# An antibody Fv against Mini-ribonuclease 3

Target, Mini-ribonuclease 3: MMHSGNVLAFVGDAVLSLQVRQYLVEQGITKTKQLQETSVKFVSAMAQADYMKTLLDRNALTEEEMGIYKRGRNAKSASMAKNADVMSYRIATGFEALWGYLHMEGHQERLDELWKEYIETVEI

Starting Fv: VH: QVQLQQSGPRLVRPSQTLSLTCAISGDSVNAKNIGWSWIRQSPSRGLEWLGRTLLNLFWINDYAVSVKSRITVNPDTSRNQFTLQLNSVTPEDTALYYCARELRNRKRGTYVLDYWGQGTLVTVSS VL: QSALTQPASVSGSPGQSITISCTGTSSKVSRGNFFSWYQQHPDKAPKVLLYEVNKRASGVSSRFSGSKSGNTASLTISGLQAEDQADYHCSSYGIGNIKVFGGGTKLTVL

Predicted starting complex, target first:
């Protein structure tokens, strides 16, 4: 079944959150407050948008992946008409849609590739 | 001006560990988002990137698949240097070894090797 | 079986323009990668010429230019000079932010 951009982003949000939490625990962070504060920086809309912009600038997405990204990016948001940062949030939604798609369709090798790049790109 | 000065033994026996050191001046090994890399060169394989260490929030290491099981690149912030350790060497590891700074353009997700050490020829032989 | 394919050698006469190609294979080079070019004279470390396909490193002559079409990057040297005789290496990224090099191209200036 073909899923909407918002449905895919709903899944992608959870997938990224799990990847980040597991990564931080593996790095030896044991205090719950530190885990929470650090994870928020890794999953932020800004971090997602910044990484997605690098992929777009490099033309790194396949035609299929670009379509999924656009489906998420173009999904409606009630708050976007009056916010200068609205494009960053839309890019982040496209990113999450891509993440959700790759996970649900079992494209694990591709997801792992992008994840490796993501953790090197995110500014903390 | 960044300068990279290599040191380490030039002869290593098979099955032992090859260890090289790269001392940095004009930059800091723990500068955030600056990669510190090892590359080798041989007539049969040309230039071969081996690995990189880079500080983001944590030290992140990336290694070439061909050596991933045997390689470690370690920063040393107290001496402002980084090291290569390559375990279980064979004569096929004989090469000219370079260290290099791998400058990252965070906005584009790209790296470039802009400063190189002088090179150390390491021979692996009995 | 390099992830980046370059011609083994090219030659040209002083004053001519020459082009060195570098083609990525899909299995080992990330789609959409930027390419870099390094010049290496005998007994010297490589020196970066171009990065991000077409940006010249500091101090590099405008005679060196770069382009990309699909998975093929090109280094063009115009106004060829004797000191351009060297090895030229292209570089890009493989899977997982791994840097990869082509096999190198020996440029002879006749």
């Amino acid at each position: 079944m073909m899923h909407s951009g918002n449905v895919l982003a709903f899944v992608g949000d959870a997938v990224l959150s799990l990847q980040v939490r597991q990564y931080l625990v593996e790095q030896g962070i044991t205090k719950t407050k530190q885990l929470q504060e650090t994870s928020v920086k890794f999953v932020s809309a800004m971090a997602q948008a910044d990484y997605m912009k690098t992929l777009l600038d490099r033309n790194a997405l396949t035609e299929e992946e670009m379509g999924i990204y656009k489906r998420g990016r173009n999904a409606k948001s009630a708050s976007m008409a009056k916010n200068a940062d609205v494009m960053s949030y839309r890019i982040a939604t496209g990113f999450e849609a891509l993440w959700g798609y790759l996970h649900m369709e079992g494209h694990q090798e591709r997801l792992d590739e992008l994840w490796k790049e993501y953790i090197e790109t995110v500014e903390i | 001006q960044v300068q990279l000065q290599q040191s380490g033994p030039r002869l290593v026996r098979p099955s032992q560990t090859l260890s090289l050191t790269c001392a940095i001046s004009g930059d800091s090994v723990n500068a955030k988002n600056i990669g510190w890399s090892w590359i080798r060169q041989s007539p049969s394989r040309g230039l071969e990137w081996l690995g990189r260490t880079l500080l983001n929030l944590f030290w992140i290491n990336d290694y070439a698949v061909s050596v991933k099981s045997r390689i470690t690149v370690n920063p040393d912030t107290s001496r402002n240097q980084f090291t290569l350790q390559l375990n279980s060497v064979t004569p096929e590891d004989t090469a000219l070894y370079y260290c290099a700074r791998e400058l990252r353009n965070r906005k584009r997700g790209t790296y470039v090797l802009d400063y190189w050490g002088q090179g150390t020829l390491v021979t692996v032989s009995s | 079986q390099s992830a980046l394919t370059q011609p083994a050698s090219v030659s040209g006469s002083p004053g001519q323009s020459i082009t060195i190609s570098c083609t990525g294979t899909s299995s080992k080079v990330s789609r959409g990668n930027f390419f870099s070019w390094y010049q290496q004279h005998p007994d010297k470390a490589p020196k970066v010429l171009l990065y991000e396909v077409n940006k010249r490193a500091s101090g590099v002559s405008s005679r060196f230019s770069g382009s990309k079409s699909g998975n093929t990057a090109s280094l063009t040297i115009s106004g060829l000079q004797a000191e351009d005789q060297a090895d030229y290496h292209c570089s890009s990224y493989g899977i997982g932010n791994i840097k990869v090099f082509g096999g190198g191209t020996k440029l002879t200036v006749l």

The site is mostly helical. Target Y23, L24, I29, F42 and I124 offer a hydrophobic patch, E113, E117, E120 and E123 form an acidic stretch, and D57 and R58 set opposite charges side by side. Antibody residues are marked heavy or light, and all others are the target's. Numbering is sequential along each chain.

Nothing here has been tested in a laboratory: structures and binding effects are all predictions. Each candidate is made from and compared with the reference, the best design so far.

## The CDR-H3 and CDR-L1 rim

What happens with heavy K107→H and light S30→R, where the lysine grazes T54 and the serine has no lasting contact?

Predicted binding is far weaker, with no reliable pose. Such sparse original contacts do not explain the loss.

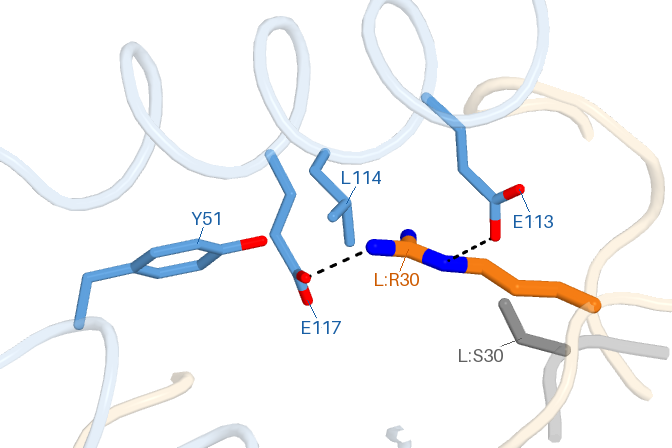
Light S30→R with target Y51, E113, L114 and E117; old side chains are gray, new ones orange and target residues blue. Throughout, dashed lines are the polar contacts of just the one model drawn; the description keeps to bonds found in a majority of the models.

## CDR-H2 and the hydrophobic patch

Heavy F58 rests against Y23, L24, Q27 and I29. What comes of heavy F58→S, together with heavy K107→Q near T54?

The result is a large predicted loss, and the antibody's placement is uncertain. Serine is probably too small and polar to cover the patch, though either mutation could contribute.

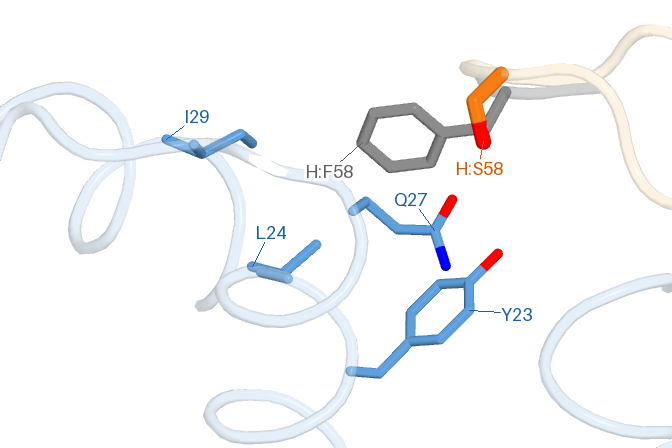
Heavy F58→S, overlaid on the reference pose, with target Y23, L24, Q27 and I29.

How about heavy F58→R on that patch, with heavy R108→K at the CDR-H3 salt bridge to D57?

Predicted binding falls steeply, leaving the new contacts unclear. Lysine keeps the charge that D57 attracts, so the likelier problem is arginine's charge among nonpolar side chains.

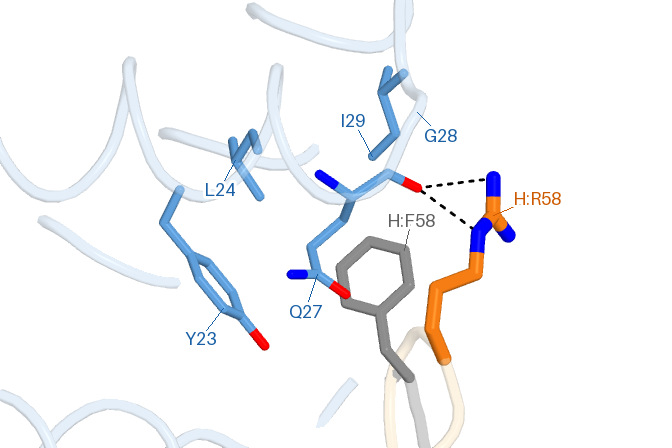
Heavy F58→R with target Y23, L24, Q27 and I29.

What if heavy F58→K replaces the same ring, while light F34→D replaces a CDR-L1 ring lying against D57 and R58?

This candidate is predicted to bind far more weakly and has no convincing pose. Lysine is costly to bury, and D57 may repel the aspartate.

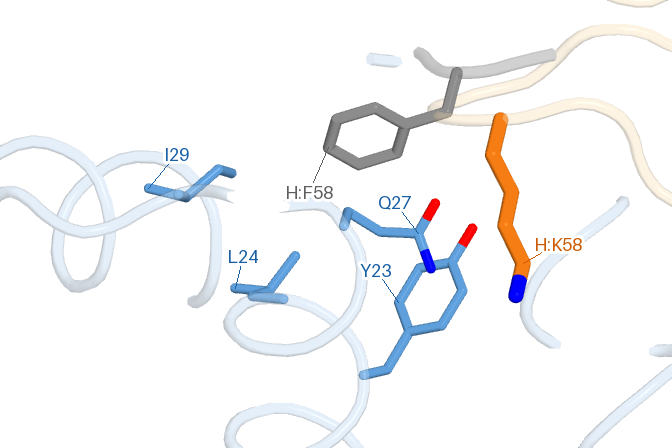
Heavy F58→K with target Y23, L24, Q27 and I29.

Heavy N56 hydrogen-bonds to the backbone of I119 and V122. How does heavy N56→K fare alongside heavy F58→K on the patch?

A large predicted loss follows, again without dependable contacts. Two long, charged side chains probably reproduce neither the short amide's bonds nor the ring's packing.

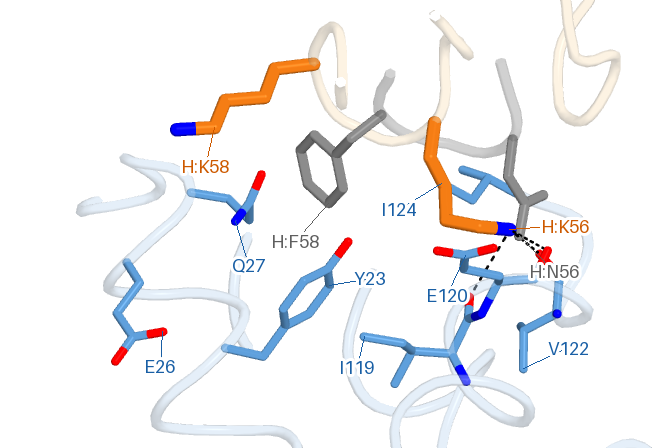
Heavy N56→K and heavy F58→K with target Y23, Q27, I119, E120 and V122.

## Around the acidic stretch

In CDR-H3, heavy R104 leans on E120 and bonds to its backbone, while light G32 brushes R58, N59 and A60. What do heavy R104→Y and light G32→V do?

They make predicted binding much weaker, and no clear pose emerges. Tyrosine removes a positive charge beside an acidic surface, and valine may restrict a loop shape that glycine allows. The starting design is still the reference.

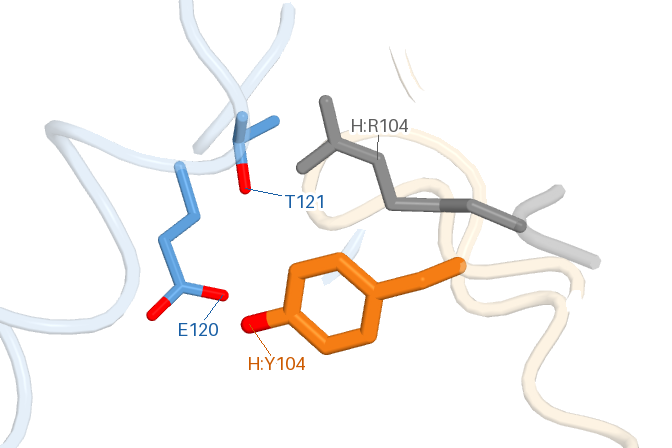
Heavy R104→Y, overlaid on the reference pose, with target E120 and T121.

What follows from heavy E102→S, at a CDR-H3 position without stable target contact, and light I95→V, where CDR-L3 meets E113?

The pair brings a large predicted gain, and both mutations enter the reference. The serine has no lasting contact either, and the valine still meets E113. Elsewhere, heavy L54 now touches E120, heavy N56 bonds to that residue's backbone, and heavy I60 reaches I119, while light N97 loses its packing against E120. Removing a negative charge may favor approach to this acidic site, or the smaller side chains may let the loops settle. Neither mutation is tested alone.

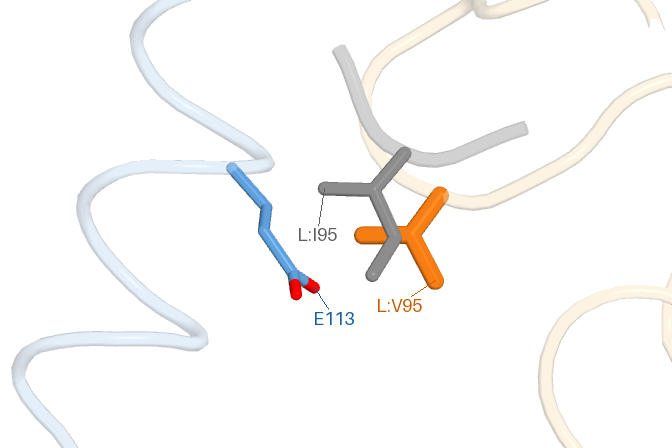
Light I95→V with target E113.

Heavy N56 now bonds to the backbone of I119, E120 and V122, and heavy I60 sits against I119 and E120. Where do heavy N56→L and heavy I60→H lead?

They lead to a large predicted loss and an unresolved pose. Leucine's side chain cannot hydrogen-bond, and histidine is more polar than isoleucine. Together with the earlier lysine, this suggests that heavy position 56 needs a compact polar group.

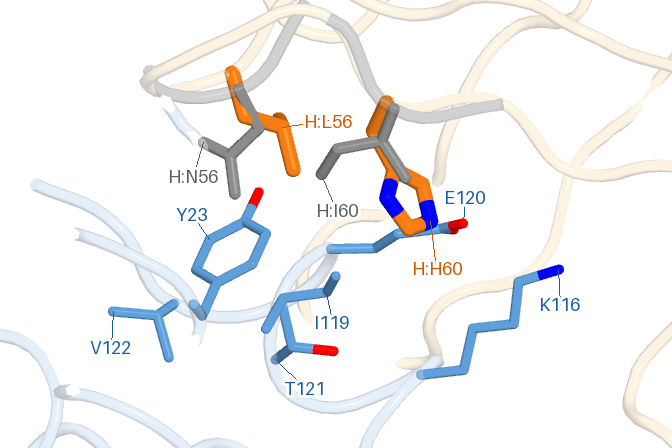
Heavy N56→L and heavy I60→H, overlaid on the reference pose, with target I119, E120 and V122.

## CDR-L1 beside target R58

In the reference, light R31 contacts A60 and bonds to its backbone, near the similarly charged R110. Light F34 covers D57 and R58. What is the effect of light R31→Y with light F34→Q?

Predicted binding is stronger, and this candidate becomes the reference. The tyrosine only skims R58, the glutamine rests against it, and heavy R108 adds packing with D57. Relief of repulsion from R110 may outweigh the lost hydrogen bond. Light position 34 evidently can do without a ring, and neutral glutamine may suit D57 better than the earlier aspartate.

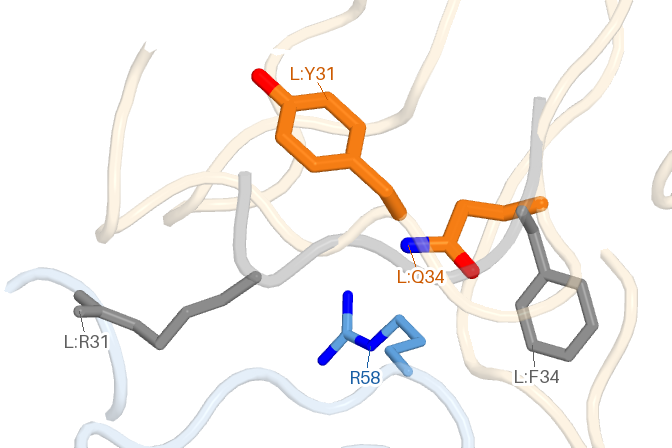
Light R31→Y and light F34→Q with target R58, the previous antibody overlaid on the new pose.

## The target's C-terminal tail

Heavy L57 nestles against F42 and I124. Heavy R106 lies along E123, forms a salt bridge with it and bonds to the T121 backbone. What about heavy L57→K plus heavy R106→S?

The predicted loss is large. The lysine keeps I124 but loses F42, and the serine makes only glancing contact with T54, T121 and E123. Heavy R104, heavy Y111 and light N97 gain contacts with E120, apparently too little to repay the lost hydrophobic packing and charge pairing.

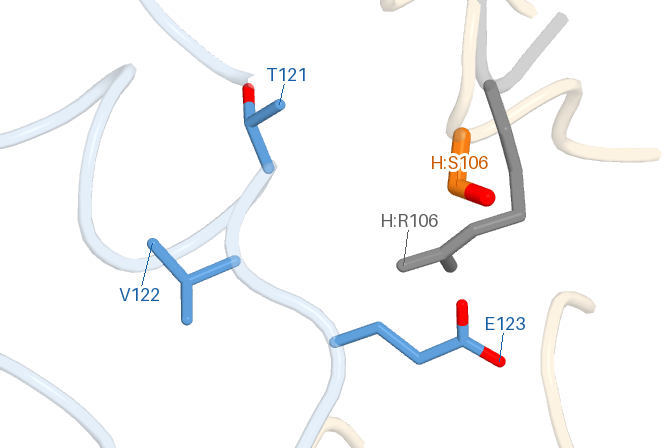
Heavy R106→S with target T121, V122 and E123.

And heavy L57→I, at the same contact with F42 and I124, combined with heavy N30→T, where CDR-H1 has no steady partner?

Here there is a predicted gain, and the reference takes both mutations. Isoleucine retains F42 and I124 and adds V122, while the threonine remains unengaged. Heavy N56 gains packing with E120, although hydrogen bonds from heavy R106 to T121 and from light G32 to R58 disappear. Isoleucine's branching plausibly fits the patch better, but the threonine's share is unknown.

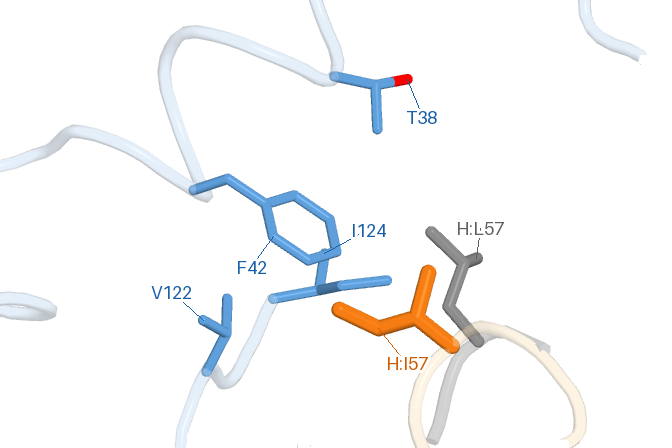
Heavy L57→I with target T38, F42, V122 and I124.

## CDR-L3 along the acidic helix

Light V95 now touches E113 and L114, and light N97 hydrogen-bonds to E120. How does light V95→I with light N97→G compare?

Predicted binding is weaker, so the reference stands. Isoleucine keeps both contacts and adds E117, but glycine merely grazes E117 and loses the bond to E120. That missing bond is a likely cause, though isoleucine may also fit less well than valine.

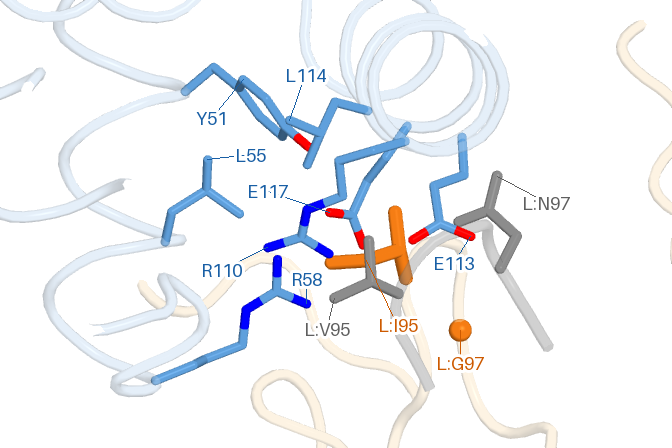
Light V95→I and light N97→G with target E113, L114 and E117.

What if light N97→R changes that same partner of E120, while light G94→H replaces a glycine in faint contact with E117?

Predicted binding drops sharply, with no trustworthy pose. Arginine might be expected to suit the glutamates, but two bulkier residues may crowd the loop against the helix.

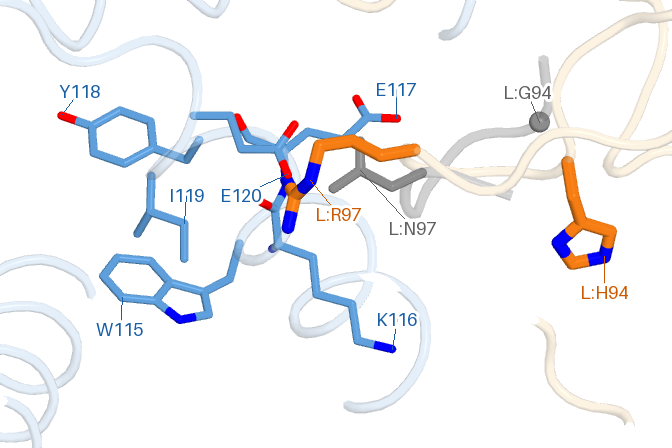
Light G94→H and light N97→R, overlaid on the reference pose, with target K116, E117 and E120.

## The hydrophobic patch and CDR-L1

Heavy F58 now contacts F42 as well as Y23, L24, Q27 and I29, and light N33 brushes D57 and R58. What results from heavy F58→L with light N33→Y?

This is a large predicted loss, without a settled pose. Leucine is hydrophobic too, so the patch may need the breadth of an aromatic ring. That fits every replacement of heavy F58, although each comes with a second mutation.

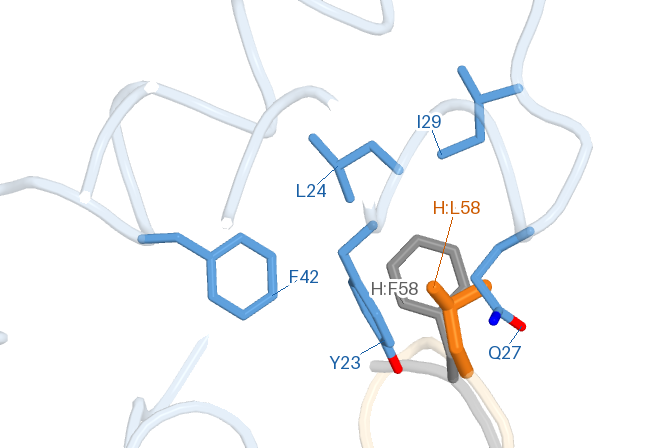
Heavy F58→L with target Y23, L24, Q27, I29 and F42.

## The whole interface

The best design carries heavy N30→T, L57→I and E102→S, with light R31→Y, F34→Q and I95→V. Its predicted binding is far stronger than the starting design's, and its interface is modelled with confidence.

Its sequence: VH: QVQLQQSGPRLVRPSQTLSLTCAISGDSVTAKNIGWSWIRQSPSRGLEWLGRTLLNIFWINDYAVSVKSRITVNPDTSRNQFTLQLNSVTPEDTALYYCARSLRNRKRGTYVLDYWGQGTLVTVSS VL: QSALTQPASVSGSPGQSITISCTGTSSKVSYGNQFSWYQQHPDKAPKVLLYEVNKRASGVSSRFSGSKSGNTASLTISGLQAEDQADYHCSSYGVGNIKVFGGGTKLTVL

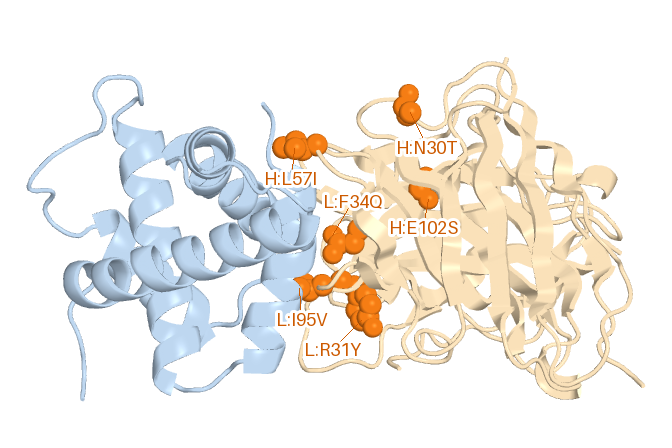
The final complex, with the target pale blue, the antibody pale orange and mutated side chains as orange spheres.

On the hydrophobic patch, the predictions favor an aromatic ring at heavy 58 and a branched nonpolar residue at heavy 57. Beside them, a short amide at heavy 56 bonds to the target's backbone. Target E120 is the polar hub, taking a salt bridge from heavy R52, hydrogen bonds from heavy Y111 and light N97, and packing from heavy L54 and heavy I60. Arginines at heavy 106 and 108 pair with E123 and D57.

Because the mutations come in pairs, individual preferences remain inferences. The predictions lean toward neutral residues at heavy 102, light 31 and light 34, and valine at light 95. They disfavor charge on the hydrophobic patch, added bulk at light 94 and 97, and removing the polar partners of E120 and E123.